Engineer: What is the target?

Analyst: An OsmC family protein from an Anaerolineae bacterium, possibly just one domain of it. The binder is a nanobody that sits against several of its strands and a neighbouring helix.

Engineer: The target sequence is: MAKVSVTWQREDLLLEAENDTGNKIMLDSSASGVGKNRGARPLQLLLMGLAGCTSMDVISILKKMREPLEDFHVDVNAEQATEHPHVYTEIHVEYVITGDVKEESVQKAIRLSEERYCSANAMLRQAATITSSYRIIRPEPMPA

The starting nanobody is: EVQLVESGGGLVQAGGSLRLSCVASGIDANVNHMAWYRQPPGNERDWVATIARSFINYADSVKGRFTVSRDNAKNTLYLQMNSLEPEDTATYYCWDTLKWIWGQGTLVTVSS

The two are predicted to dock like this:
Amino acid sequence: MAKVSVTWQREDLLLEAENDTGNKIMLDSSASGVGKNRGARPLQLLLMGLAGCTSMDVISILKKMREPLEDFHVDVNAEQATEHPHVYTEIHVEYVITGDVKEESVQKAIRLSEERYCSANAMLRQAATITSSYRIIRPEPMPA
Amino acid sequence: EVQLVESGGGLVQAGGSLRLSCVASGIDANVNHMAWYRQPPGNERDWVATIARSFINYADSVKGRFTVSRDNAKNTLYLQMNSLEPEDTATYYCWDTLKWIWGQGTLVTVSS
């Protein structure tokens, strides 16, 4: 059973979200409205959940394949409908993998995450089109 | 089932230009969610550009020289390559970012 709580901070629309193990995330509206950008917008948490969920999968799978992963990040871009309630209609996940890794391993790790393991992807693809791509950055010999 | 066919590759001198095409065919084929990749001879496949409805991202190595466009009526994606360098020599592939389908590739050779 999963439990999260959201508590109004009694100032404009500032909210504090907390999970069942005491981790906290601040939520706010955008600076253009009544908000002051003191936290994420609530809808962005869906994209952060997707990015985090698949990142944990792909990192774990690449390490299990013994690929020499040096760095990893994911950029997520999404389009919203122009009419209320402005749902995400398209979501693109760009995987950026740094290391002398095999392209085949990267493709397999991402497909396993997207098709088998990533619960956030499975939920969100019911409501939006999810696309993905990857790029592999080969290590440079002179990091300084 | 979607199929992607690249064309327009060939031999070009450094500093020259070339335009590649990728035609999508089959049931529900479209070019809304695509990418360009390239594979230099003897090397791994490298990302070139990602194309979605609202944005296009380019690899740093091609920014300002390559431009992606599409013609939705013809289900065709284009890659305009200007100021070509010998390092741009590769087989160029289009790729469907939704269905994860590769084209067969088209060879571009840039001579000094």
């Amino acid at each position: 059973m999963a439990k999260v709580s959201v508590t109004w901070q009694r100032e404009d629309l500032l909210l504090e979200a907390e999970n069942d193990t005491g981790n906290k995330i601040m939520l706010d509206s955008s600076a253009s409205g009544v908000g002051k950008n003191r936290g994420a917008r609530p809808l962005q948490l869906l994209l952060m959940g997707l990015a985090g969920c698949t990142s944990m999968d792909v990192i774990s799978i690449l390490k299990k394949m013994r690929e020499p992963l040096e760095d990893f990040h994911v950029d997520v871009n999404a389009e919203q409908a122009t009419e209320h309630p402005h749902v995400y209609t398209e979501i693109h996940v760009e995987y950026v993998i740094t290391g002398d890794v095999k392209e085949e391993s990267v493709q397999k790790a991402i497909r396993l995450s997207e098709e088998r393991y990533c619960s956030a992807n499975a939920m969100l693809r019911q409501a939006a089109t999810i696309t993905s791509s990857y790029r592999i950055i080969r290590p440079e010999p002179m990091p300084a | 089932e979607v199929q992607l066919v690249e064309s327009g590759g060939g031999l070009v001198q450094a500093g020259g230009s070339l335009r590649l095409s990728c035609v999508a065919s089959g049931i529900d084929a479209n070019v809304n969610h695509m990418a360009w990749y390239r594979q230099p001879p003897g090397n791994e496949r490298d990302w070139v550009a990602t194309i979605a409805r609202s944005f296009i991202n380019y690899a740093d190595s091609v920014k300002g020289r390559f431009t992606v466009s599409r013609d939705n009526a013809k289900n065709t994606l284009y890659l305009q390559m200007n100021s070509l360098e010998p390092e741009d020599t590769a087989t160029y592939y289009c790729w469907d970012t939704l269905k994860w389908i590769w084209g067969q590739g088209t060879l571009v050779t840039v001579s000094s």

How should I read the results?

Analyst: Every structure, gain and loss here is a computational estimate, with nothing measured. Numbering runs sequentially along each chain, without an antibody scheme. Mutations are always in the binder, and each variant is built on and compared with the current lead, initially the starting nanobody.

Engineer: What happens to binding in the T97N+W100F variant?

Analyst: It likely drops sharply. In the lead's CDR3, T97 pairs backbone to backbone with target S132, while W100 hydrogen-bonds to S132 and rests against Q107, I110, R111 and Y134. Phenylalanine cannot donate that bond, but the variant has no reliable pose, and either mutation could be responsible.

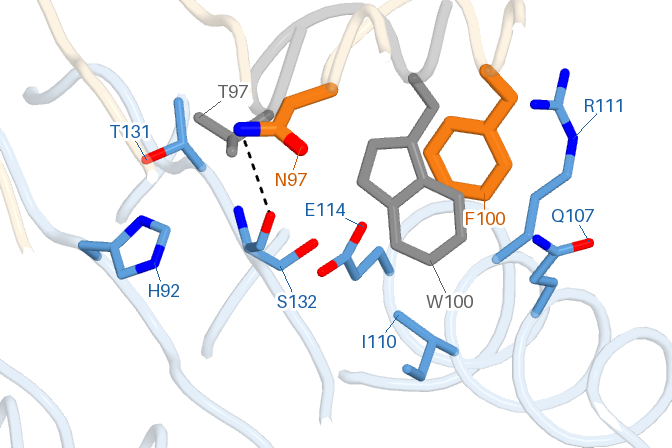
T97N+W100F near target H92, R111 and S132, with old side chains gray, new ones orange and target residues blue. Each close-up shows one of several predicted models, with close polar atoms joined by dashes; only those that persist from model to model count as bonds in the text.

Engineer: Estimate whether S54F+F55S+W100F improves, impairs or maintains binding.

Analyst: It likely impairs it severely, leaving no convincing complex. In the lead's CDR2, S54 hydrogen-bonds to target E79, and F55 lies against target N77 and H92. Swapping them removes a hydroxyl from one spot and a ring from the other, on top of the change at 100.

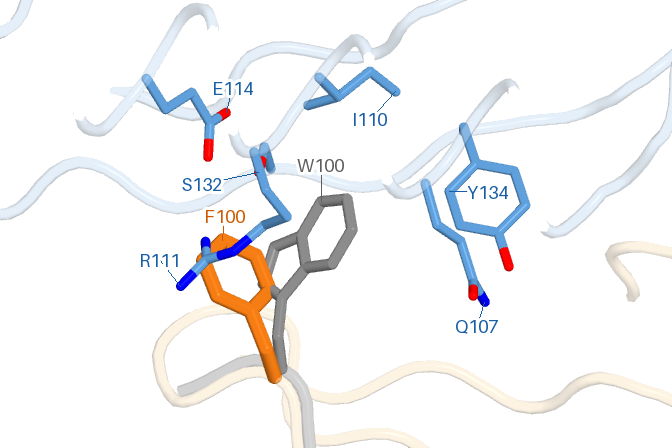
W100F laid onto the lead's pose, near target R111, S132 and Y134.

Engineer: Does F55D+L98Y+W100H damage binding?

Analyst: It does, heavily, in the prediction, and the docking becomes uncertain. Aspartate brings negative charge to an acidic region, histidine offers less surface than tryptophan, and tyrosine may crowd target T129 and T131, which the lead's L98 touches.

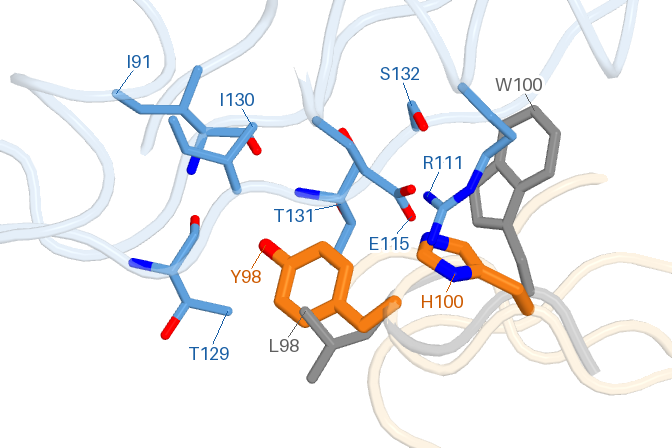
L98Y and W100H laid onto the lead's pose, near target R111, T129 and T131.

Engineer: Is H33Y+R53D+W100Q expected to increase affinity?

Analyst: No, a large decrease is expected, with no dependable pose. Target E90 takes a hydrogen bond from H33 in CDR1 and a salt bridge from R53 in CDR2. Aspartate could repel it, though the other mutations may also contribute.

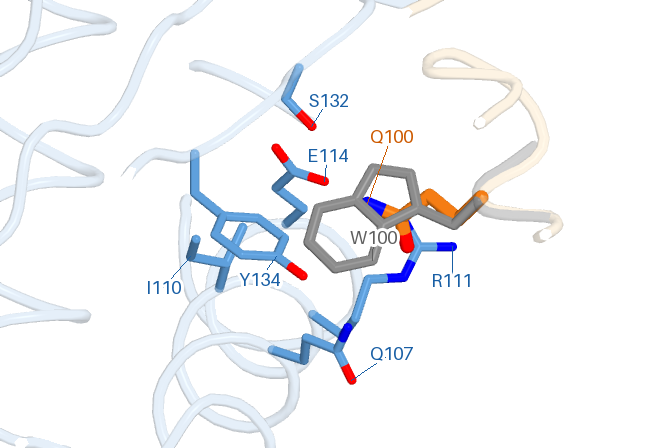
W100Q laid onto the lead's pose, near target Q107, R111 and Y134.

Engineer: What happens with R53Y+S54R?

Analyst: Binding likely falls steeply, and the nanobody finds no settled position. The lead's R53 and S54 engage target E90 and E79. An arginine beside E79 sounds attractive, but it may not fit where serine does.

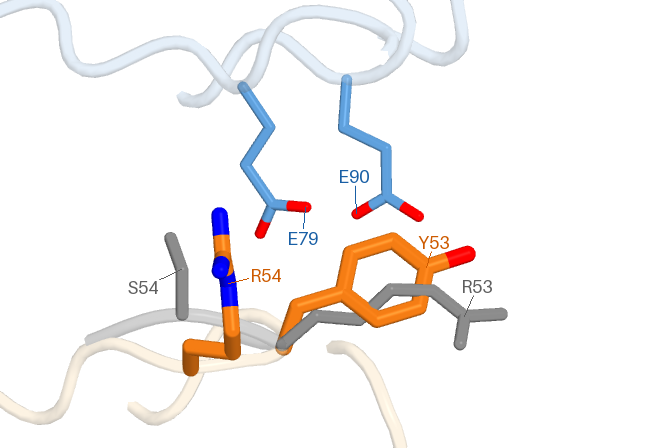
R53Y+S54R laid onto the lead's pose, near target E79 and E90.

Engineer: Does T50N+F55M improve, impair or maintain binding?

Analyst: It likely impairs it badly, with no trustworthy pose. The lead's T50, in CDR2, hydrogen-bonds to target S133 and, like F55, touches H92. Replacing a branched side chain and a flat ring together may unsettle the fit around that histidine.

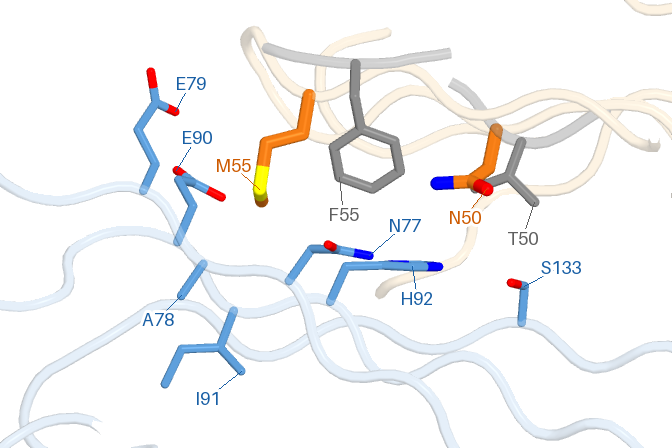
T50N+F55M near target N77, H92 and S133.

Engineer: Assess whether W95Y+W100Y damages binding.

Analyst: It doesn't; predicted binding improves, and this becomes the current lead. Position 95 in CDR3 only grazes target S132, before and after. Y100 keeps contact with R111, gives up tryptophan's other contacts and hydrogen-bonds to E114 on the helix. Framework E44 also no longer sits close to the like charge of target E103. The new bond may help, but neither mutation appears alone.

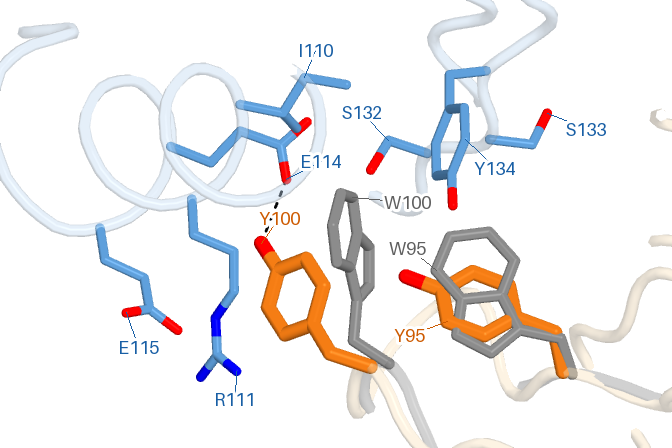
W95Y+W100Y near target R111, E114 and S132.

Engineer: Is R53D+T97K+Y100R expected to raise affinity?

Analyst: No, a large fall is expected, without a credible pose. Judging from the lead, D53 would face the like-charged target E90, R100 would face the like-charged R111, and a long lysine would sit at the backbone pairing with S132.

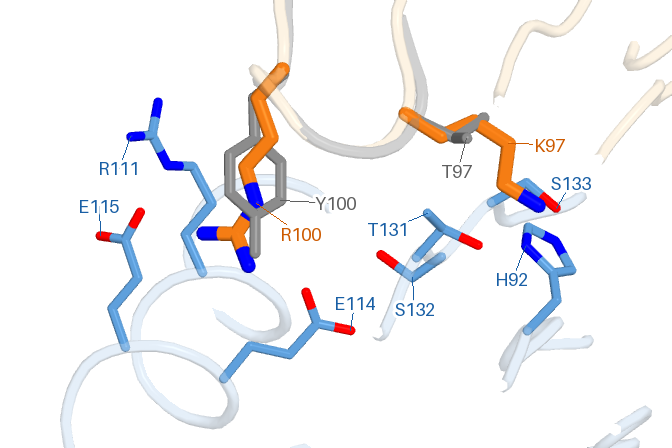
T97K and Y100R laid onto the lead's pose, near target R111, E114 and S132.

Engineer: What becomes of binding with R53T+Y100G?

Analyst: It likely goes far down, and the pose is unresolved. Threonine cannot form the salt bridge to target E90, and glycine leaves no side chain for R111 or E114. Their shares of the loss are unknown.

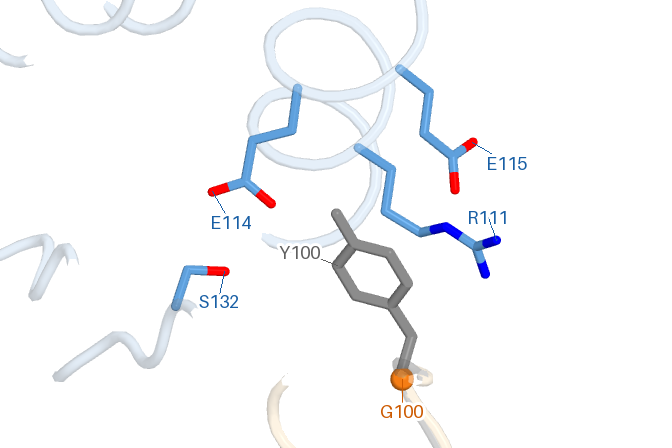
Y100G laid onto the lead's pose, near target R111, E114 and E115.

Engineer: Estimate the effect of T97S+L98W.

Analyst: It likely impairs binding greatly, yielding no firm placement. The lead's T97 touches target H92 and S132, and L98 touches T129 and T131. Serine drops a methyl group and tryptophan adds much bulk, either of which might disturb this stretch of CDR3.

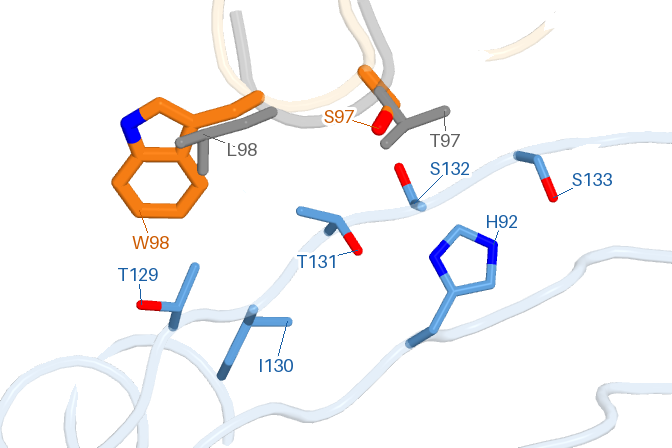
T97S+L98W near target H92, T131 and S132.

Engineer: Does Y95A+Y100H harm binding?

Analyst: It does; predicted binding suffers greatly and no clear pose emerges. Histidine may be too short to copy tyrosine's bond to target E114. Y95 hardly meets the target, so any cost of alanine might lie in supporting the nanobody's own loop.

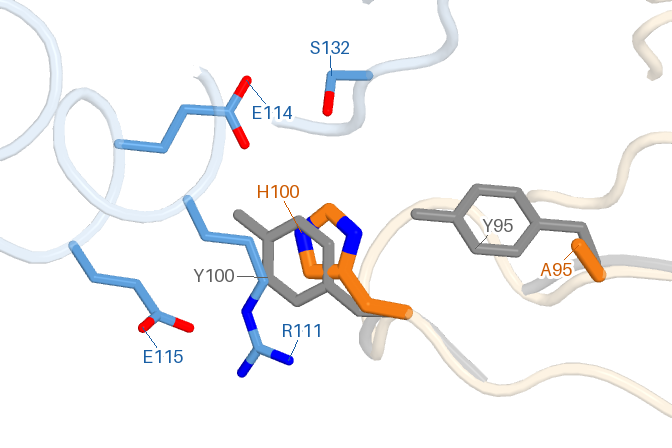
Y95A+Y100H laid onto the lead's pose, near target R111, E114 and S132.

Engineer: Should R53N+L98Y+Y100Q increase affinity?

Analyst: No, a steep decrease is expected, again with an unreliable pose. The variant removes the charge facing target E90, enlarges the residue on T131 and loses the ring against R111. Glutamine can hydrogen-bond, but lacks that flat surface.

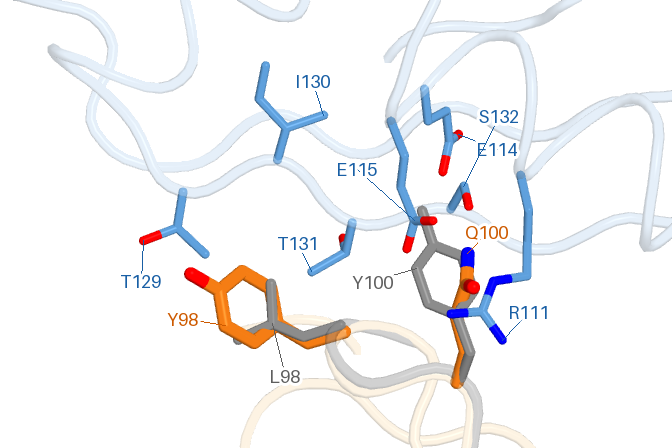
L98Y and Y100Q laid onto the lead's pose, near target R111, E114 and T131.

Engineer: What happens to binding in the N32K+R53K+K99T variant?

Analyst: It likely goes up, making this the current lead. Position 32 in CDR1 and position 99 in CDR3 make no lasting target contact, before or after. K53 still touches target E90, but without the salt bridge. H33 stops packing against E90, and L98 against T129. The contacts don't explain the gain, though they suggest the salt bridge is dispensable.

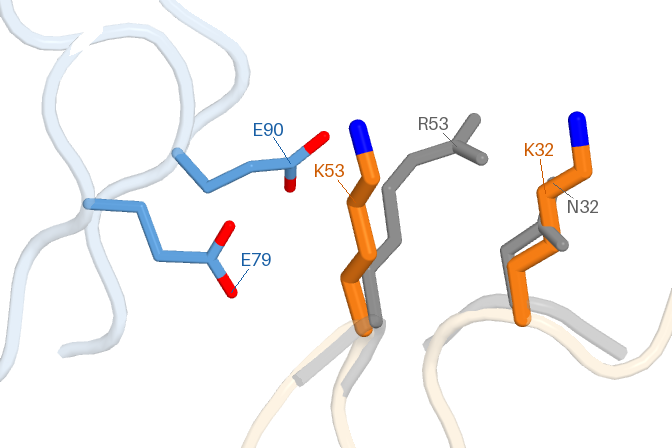
N32K and R53K, with target E79 and E90.

Engineer: Estimate whether H33L+L98Y improves, impairs or maintains binding.

Analyst: It likely impairs it severely, and no pose is well supported. Both of the lead's residues touch target T131, and leucine cannot reproduce H33's hydrogen bond to E90. L98Y recurs in large predicted losses, but never on its own.

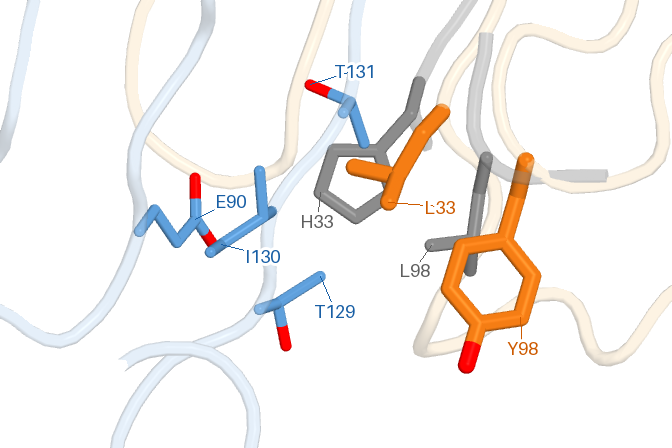
H33L+L98Y near target E90, T129 and T131.

Engineer: Assess whether T50S+Y95T damages binding.

Analyst: It does, by a wide predicted margin, with the docking left in doubt. Serine keeps a hydroxyl for target S133 but lacks threonine's methyl, which may matter beside H92. Losing the ring at 95 could equally be the cause.

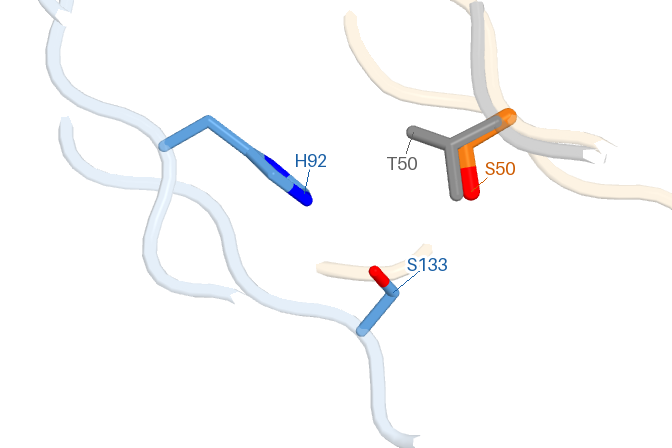
T50S laid onto the lead's pose, near target H92 and S133.

Engineer: Is K53S+F55Y expected to increase affinity?

Analyst: Yes, an increase is expected, and it becomes the current lead. S53 still touches target E90 and gains a hydrogen bond to E79. Y55 keeps the ring against N77 and H92 while adding a bond to E94, and binder A52 now meets H92. Hydroxyls seem to suit these glutamates, though the two mutations can't be credited separately.

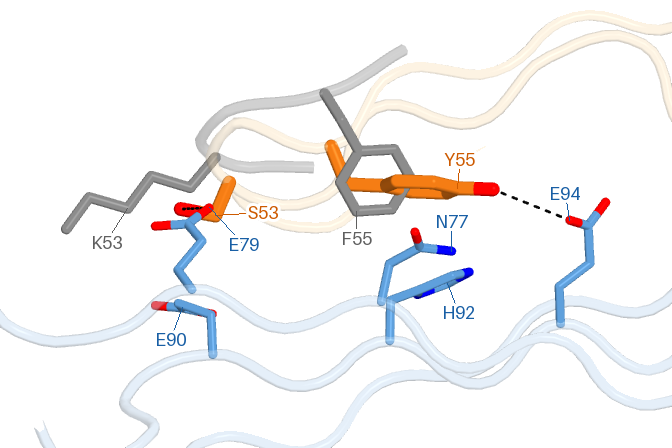
K53S+F55Y near target E79, E90, H92 and E94.

Engineer: What happens with T50S+A52W+Y100F?

Analyst: Binding likely drops a long way, with no believable pose. In the lead, T50 and A52 both touch target H92, where tryptophan may lack room. Y100 lies against R111 and E115, and phenylalanine would forfeit its bond to E114.

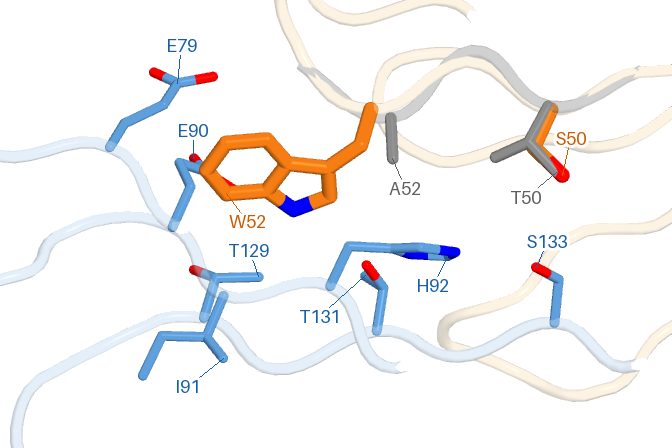
T50S and A52W laid onto the lead's pose, near target E90, H92 and S133.

Engineer: Which design comes out best?

Analyst: The one carrying N32K+R53S+F55Y+W95Y+K99T+W100Y. Its predicted binding is far better than the start's, with a confidently modelled interface.

Its sequence is: EVQLVESGGGLVQAGGSLRLSCVASGIDANVKHMAWYRQPPGNERDWVATIASSYINYADSVKGRFTVSRDNAKNTLYLQMNSLEPEDTATYYCYDTLTYIWGQGTLVTVSS

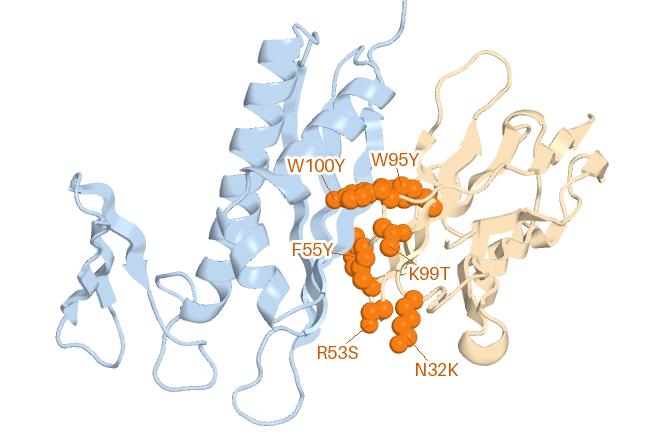
The final complex, with the target pale blue, the binder pale orange and side chains that differ from the start as orange spheres.

Engineer: What does this target want from a binder?

Analyst: The predictions favor hydrogen-bond donors facing its glutamates: binder H33 for E90, S53 and S54 for E79, Y55 and N57 for E94, and Y100 for E114. Tyrosine suits 55 and 100, where the ring also lies against target H92 or R111. On the strands, they favor keeping binder T50 and A52 beside H92, T97 paired with S132, and L98 on T131.

The unmutated framework contributes too: E44 and R45 form salt bridges with target R138 and E103, Y37 and W102 meet Y134, and W47 meets R135.

The predictions argue against extra bulk at 33, 52, 54 and 98, aspartate at 53 or 55, replacing the threonines at 50 and 97, and small residues at 95. At 100, only tryptophan and tyrosine appear in well-defined complexes. These warnings all come from combined mutations, so each remains an inference about its position.